# Reading a nanobody interface with a DUF5615 protein

The starting design was a 122-residue nanobody that lay against a largely helical patch of a DUF5615 domain-containing protein, using its framework as well as all three CDR loops. All structures and outcomes described here came from a structure prediction model, and none was tested experimentally.

Target sequence: MKFIVDECTGPRVADWLIEKGFDVFSVFRQGRGMKDIQILQKATEEQRIIITNDRDFGELIFKTGLPHKGVIFMRLKDETSGNKVEILSRFFETNIDLINNVNFIVVTEESIRVRMIRKV

Starting nanobody: EVQLLESGGGEVQPGGSLRLSCAASGFTVSSYMMSWYRQAPGKQREWVSTINPSGITLYAESVKGRFTISRDNAKNTLYLQMSSLRAEDTAVYYCAKINLVRSSGRRLTISWGQGTLVTVKP

Residues are numbered sequentially along each chain, without an antibody numbering scheme.

In CDR1, binder M33 rested on target I37 and L60. In CDR2, I56 and I58's starting counterpart, L58, covered target I37, Q38 and Q41. CDR3 set I98 and I110 against target T64, L100 against target D56, and L108 against target L60 and K63. From the framework, W47 met target L66 and P67, while Y37, R45 and W112 gathered around target V120. Binder Y37 also touched target T64 and hydrogen-bonded to its backbone.

Each trial made one or two replacements in the working design, meaning the best variant so far, and was judged against it.

## CDR2 and the base of CDR3

Trial 1 changed P to N at position 53 and L to I at position 58, both in CDR2. The proline had no lasting contact, and the leucine lay against target I37 and Q41. It seemed that the pair left predicted affinity higher, and both replacements were carried forward. Binder N53 also stayed clear of the target, and I58 kept the same partners, so the contacts explained neither the gain nor which replacement supplied it.

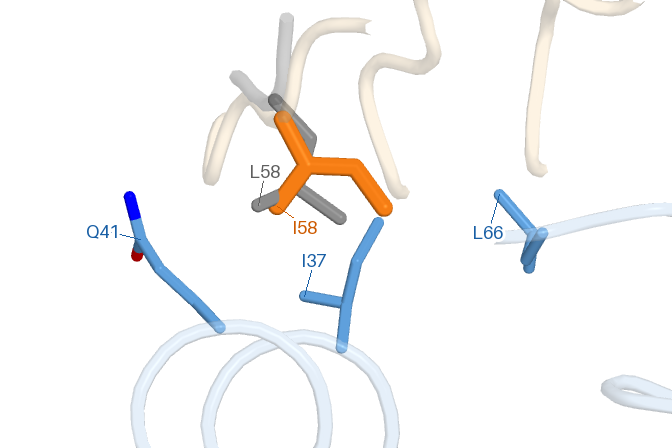
L to I at position 58 beside target I37, Q41 and L66, with the old side chain gray, the new one orange and target residues blue. These views use one predicted model apiece and draw its polar contacts as dashes; the text counts only contacts that most of the models share.

Trial 2 changed I to E at position 110 in CDR3, where the isoleucine now only grazed target K63. With this replacement, the modelled complex seemed far more loosely bound, and the isoleucine stayed. The variant could not be placed reliably on the target. A charge may have been costly so near the nonpolar contacts around target V120.

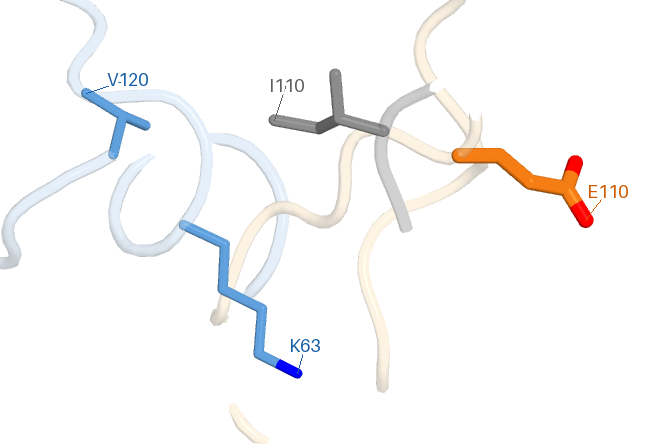
I to E at position 110 near target K63 and V120, with the variant overlaid on the earlier pose.

Trial 3 changed N to F at position 52 in CDR2, where the asparagine rested on target I37. My reading of the prediction was that this greatly weakened binding, and it was dropped. No dependable binding arrangement emerged. Although phenylalanine can pair well with isoleucine, its ring was probably too large for this space.

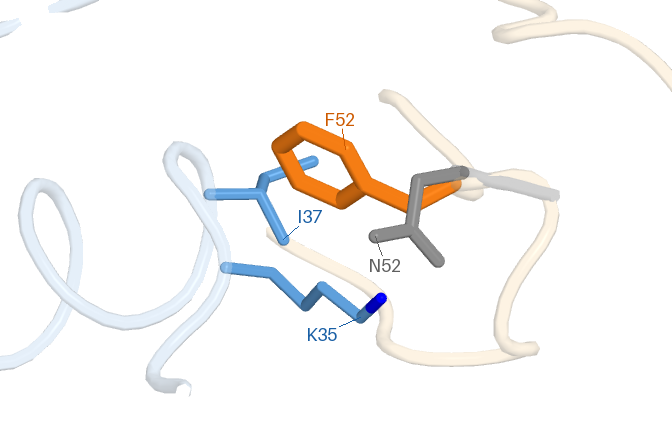
N to F at position 52 near target K35 and I37, with the variant overlaid on the earlier pose.

Trial 4 changed N to D at position 52, replacing the same asparagine beside target I37. Compared with the working design, this was predicted to enhance affinity greatly, and it was kept. The aspartate still touched target I37. Binder Y37 and I110 regained packing against target T64, while binder T50 eased away from target I37. Aspartate is about the size of asparagine, and its negative charge may have suited nearby target K35, though no salt bridge appeared.

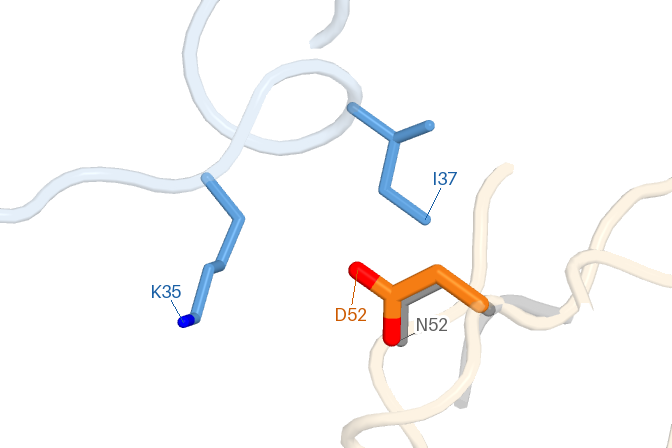
N to D at position 52 beside target K35 and I37.

Trial 5 changed T to G at position 50 and T to F at position 57, both in CDR2. The first threonine brushed target I37 and L66, and the second brushed target I37 and Q41. Relative to the working design, the pair seemed to disfavor complex formation in the model and was set aside. Binder G50 had no stable contact, while the backbone of F57 hydrogen-bonded to target Q41. Binder M33 gained target L66, but binder I110 lost target T64. That loss, or the flexibility of glycine, may have outweighed the additions.

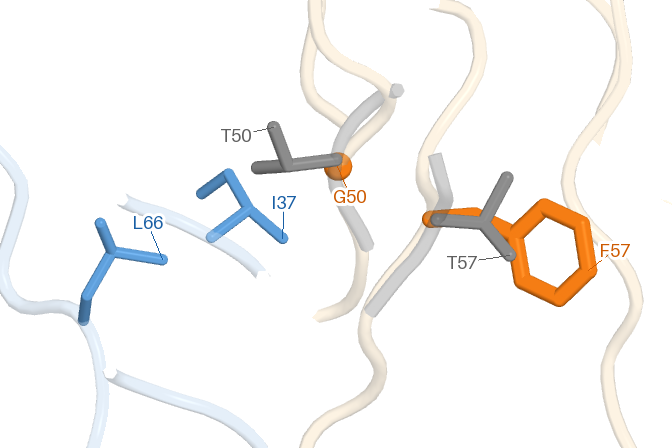
T to G at position 50 and T to F at position 57, with target I37 and L66.

## The CDR loops around the target's helices

Trial 6 changed L to E at position 108 in CDR3, where the leucine lay across target E59, L60 and K63. With glutamate swapped in, the nanobody ended up a weaker binder by prediction, so leucine remained. Binder E108 held none of those contacts. It offered less nonpolar surface and may have been repelled by target E59.

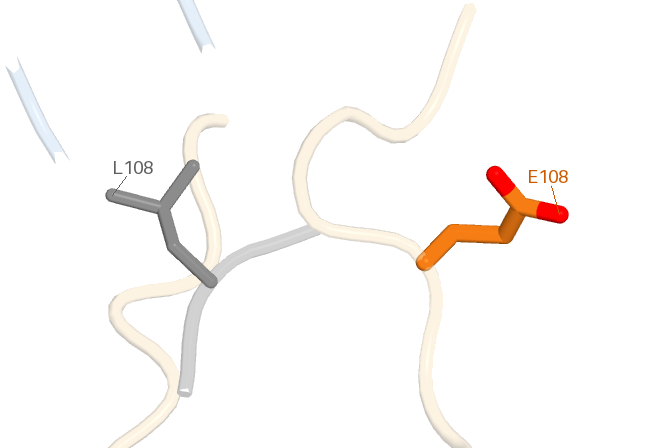
L to E at position 108, with the old binder overlaid on the new pose and no target residue close enough to draw.

Trial 7 changed I to L at position 58 and R to D at position 102. The CDR2 isoleucine touched target I37 and Q41, and the CDR3 arginine formed a salt bridge with target D56. It seemed that the pair left predicted affinity about where it was, and the working design stood. Binder L58 retained only target Q41, and D102 had no persistent partner. The contacts did not explain why these losses cost so little.

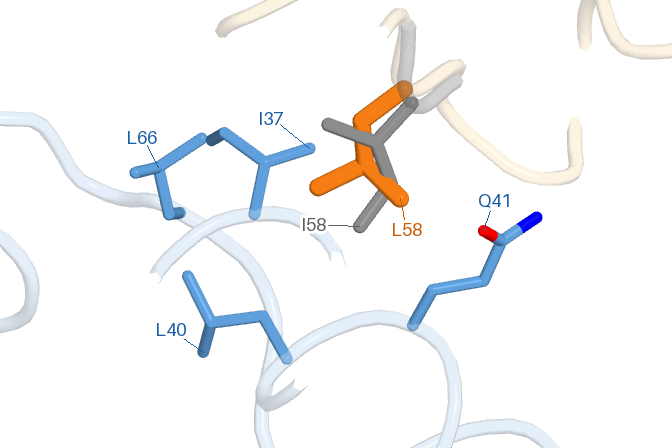
I to L at position 58 beside target I37, L40, Q41 and L66.

Trial 8 changed D to Y at position 52, where the aspartate sat against target I37. With tyrosine, the computed complex seemed much more loosely bound, and aspartate was retained. The model found no convincing placement. As with phenylalanine, crowding by an aromatic ring was a likely cause.

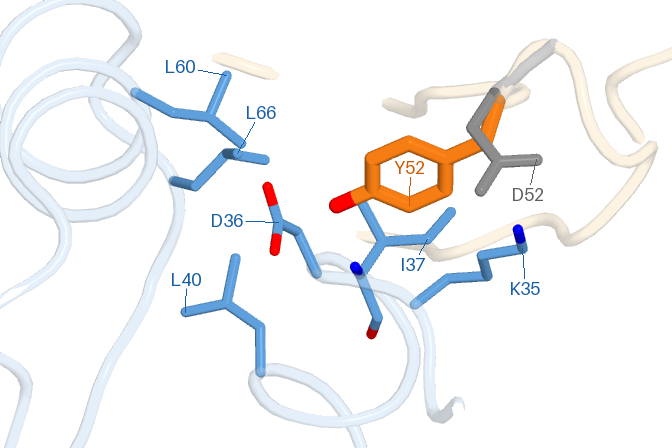
D to Y at position 52, overlaid on the earlier pose, with target K35, D36, I37, L40, L60 and L66.

Trial 9 changed V to F at position 29 in CDR1, where the valine made no regular contact with the target. My guess from the model was that this strengthened binding, and it joined the working design. Binder F29 did not engage the target either, but contacts appeared elsewhere. Binder I58 reached target P67, binder R102 formed a salt bridge with target D36, and the backbone of binder S103 hydrogen-bonded to target D56. The ring may have filled space within the nanobody and thereby repositioned its loops.

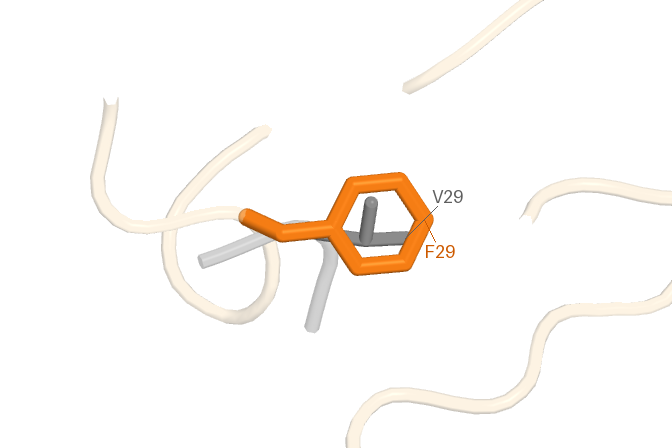
V to F at position 29, with no target residue close enough to draw.

Trial 10 changed R to Q at position 107 in CDR3, where the arginine skimmed target R55, E59 and K63. Compared with the working design, this was predicted to roughly preserve affinity, and it was not adopted. Glutamine still brushed target E59 and K63, although binder L108 lost a backbone hydrogen bond to target K63. Such a lightly engaged side chain probably contributed little in either form.

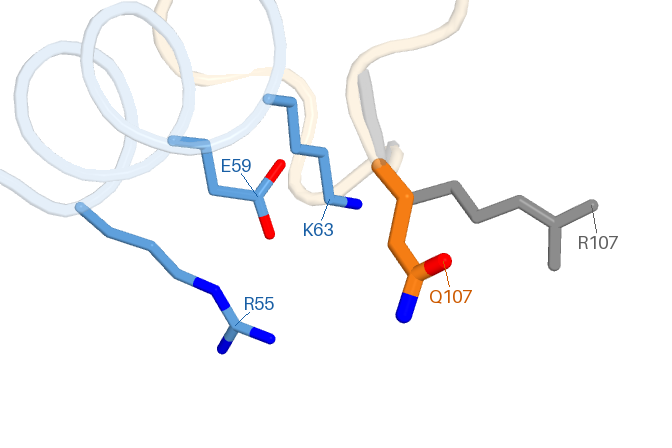
R to Q at position 107 beside target R55, E59 and K63.

## The surface around target I37 and T64

Trial 11 changed D to N at position 52, returning the starting residue to the spot where aspartate touched target I37. Relative to the working design, this seemed to strongly disfavor the modelled complex, and aspartate stayed. No trustworthy pose was found, although earlier designs with asparagine had one. Because the two side chains are so alike in shape, the result suggested that charge mattered here as well as size.

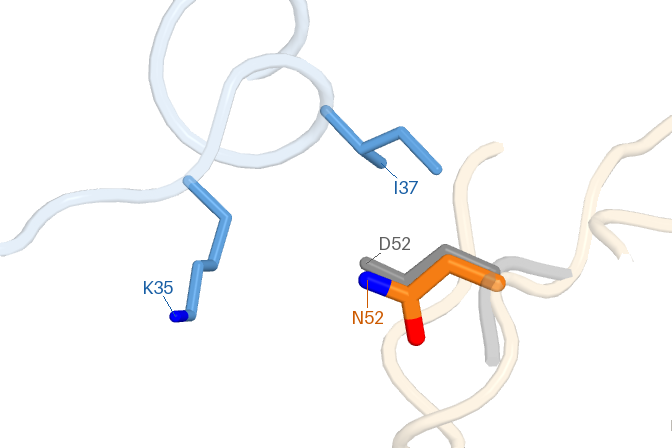
D to N at position 52 beside target K35 and I37.

Trial 12 changed I to W at position 58 and I to L at position 98. The CDR2 isoleucine lay against target I37, L40, Q41 and P67, and the CDR3 isoleucine against target T64. With both swapped in, the nanobody ended up a far weaker predicted binder, and neither was kept. Binder W58 added target T44 and L66, and L98 still met target T64, but binder D52 lost target I37. The bulky tryptophan may have displaced CDR2 even while touching more of the target, though its effect could not be separated from that of L98.

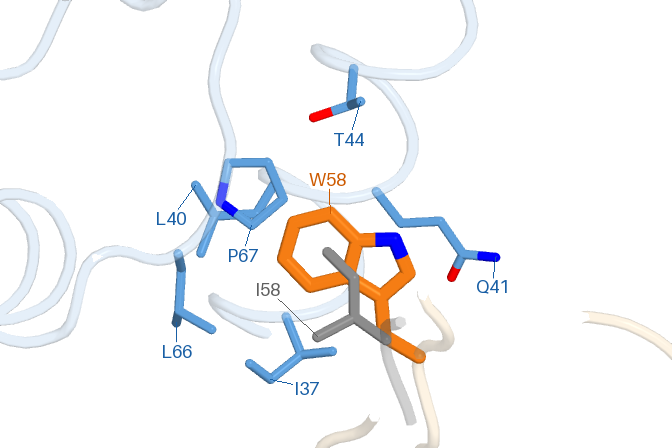
I to W at position 58 among target I37, L40, Q41, T44, L66 and P67.

Trial 13 changed I to Q at position 98, again replacing the isoleucine against target T64. It seemed that this left computed affinity far lower, and it was discarded. The variant settled into no reliable pose. Glutamine's polar amide may have been a poor substitute for a compact, branched nonpolar side chain.

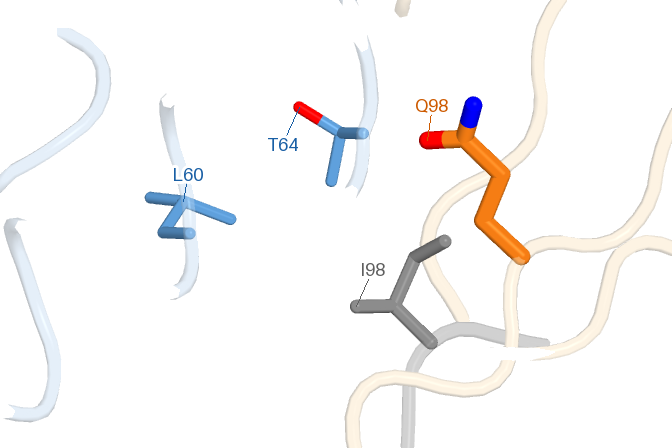
I to Q at position 98 beside target L60 and T64.

## CDR3 and the acidic patch

Trial 14 changed R to G at position 102. By then, the arginine formed salt bridges with target D36 and D54 and leaned on target D56. With glycine, the predicted complex seemed far more loosely bound, so arginine stayed. Glycine only grazed target D56, binder L100 lost its packing and S103 its hydrogen bond to that residue, and binder I58 lost target P67. Removing arginine had been tolerated in trial 7, alongside another replacement. It may have mattered more once it bridged two aspartates, or glycine may have loosened the loop.

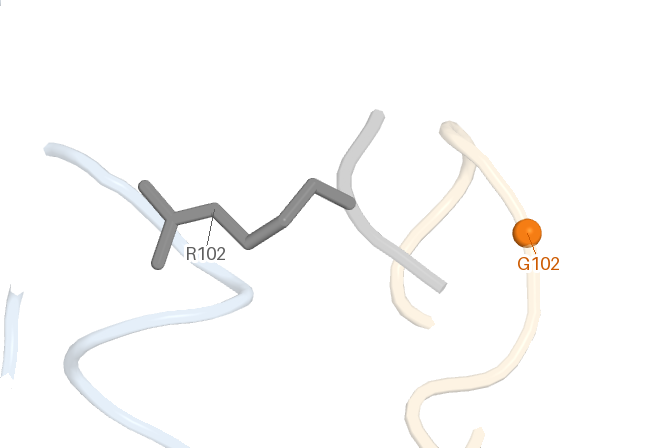
R to G at position 102, with the old binder overlaid on the new pose and no target residue close enough to draw.

Trial 15 changed V to L at position 101, where the valine lightly touched target D56. My reading of the prediction was that this weakened binding, and valine was retained. Leucine made the same faint contact, while binder I58 lost target P67. A small shift in the pose was possible, but the local contacts gave no clear reason.

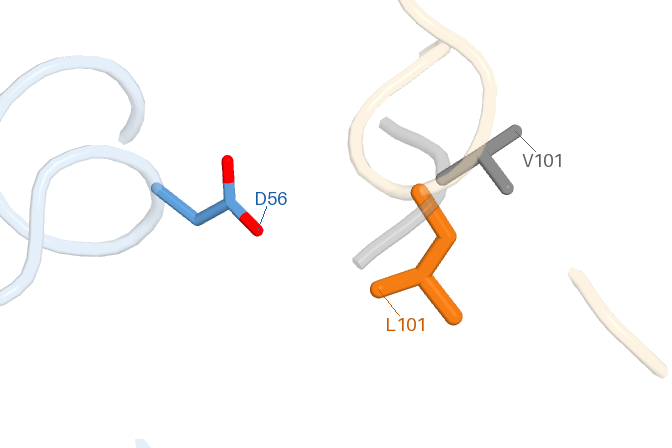
V to L at position 101 beside target D56.

Trial 16 changed L to Y at position 100 and L to Q at position 108. The first leucine rested on target D56 and L60. The second lay across target E59, L60 and K63, with its backbone hydrogen-bonded to E59 and K63. Compared with the working design, the pair was predicted to reduce affinity and was left out.

Binder Y100 added a hydrogen bond to target D36 and packing against target D36 and F57. Binder Q108 hydrogen-bonded to the backbone of target D56 and L60, but gave up target K63 and both earlier hydrogen bonds. Binder R102 gained a salt bridge with target D6 and packing against target D54 and F57. The new polar contacts may not have repaid the cost of shedding water.

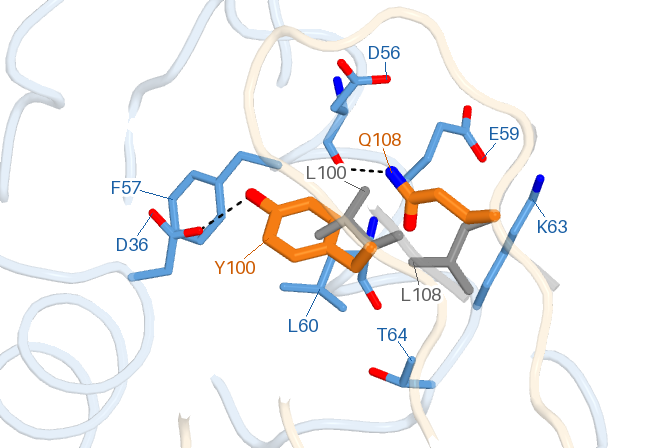
L to Y at position 100 and L to Q at position 108, with target D36, D56, F57, E59, L60, K63 and T64.

Trial 17 changed S to G at position 103 and R to S at position 106. The serine's backbone hydrogen-bonded to target D56, and the arginine just reached target E59. Relative to the working design, the pair seemed to leave predicted complex formation essentially unaffected and was not carried forward. Both contacts survived, probably because a backbone bond needs no particular side chain and the other contact was marginal.

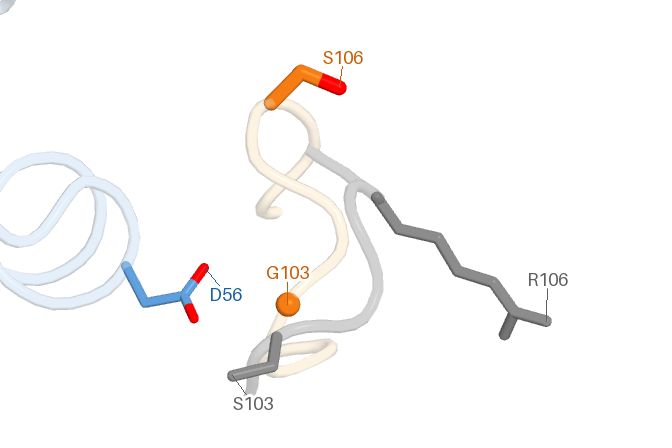
S to G at position 103 and R to S at position 106, with target D56.

## The whole interface

The best design overall was the one from trial 9, predicted to bind far better than the start. It carried V to F at position 29, N to D at position 52, P to N at position 53 and L to I at position 58.

Final nanobody: EVQLLESGGGEVQPGGSLRLSCAASGFTFSSYMMSWYRQAPGKQREWVSTIDNSGITIYAESVKGRFTISRDNAKNTLYLQMSSLRAEDTAVYYCAKINLVRSSGRRLTISWGQGTLVTVKP

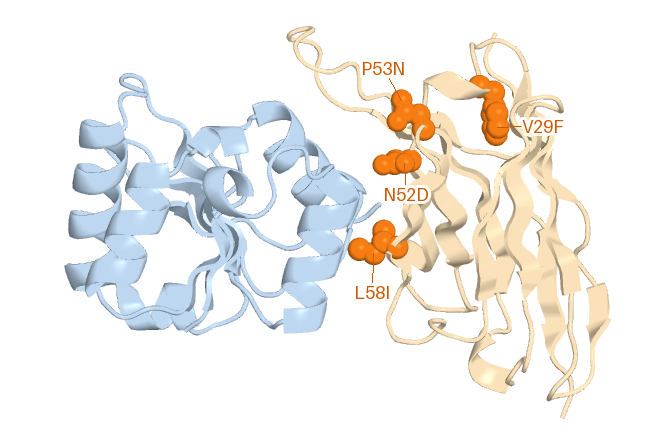
The final complex, with the target pale blue, the binder pale orange and side chains that differ from the start as orange spheres.

The predictions favored a mostly nonpolar binding face. Binder M33, I56 and I58 covered the region around target I37, binder L100 and L108 met target L60, and binder I98 and I110 met target T64. Framework Y37, R45, W47 and W112 extended that face over target L66, P67 and V120, and binder K64 formed a salt bridge with target E45, though no framework position was varied.

Around this face, the predictions favored a small, negatively charged residue at binder position 52, an arginine at 102 facing target D36 and D54, and a phenylalanine at 29, away from the target. They tolerated the replacements tried at binder positions 103, 106 and 107. They argued against aromatic rings at 52, glycine at 102, leucine at 101, and polar or charged side chains at 98, 108 and 110. Paired replacements that put a large ring at 57, 58 or 100 also lowered predicted affinity, even though each brought new contacts.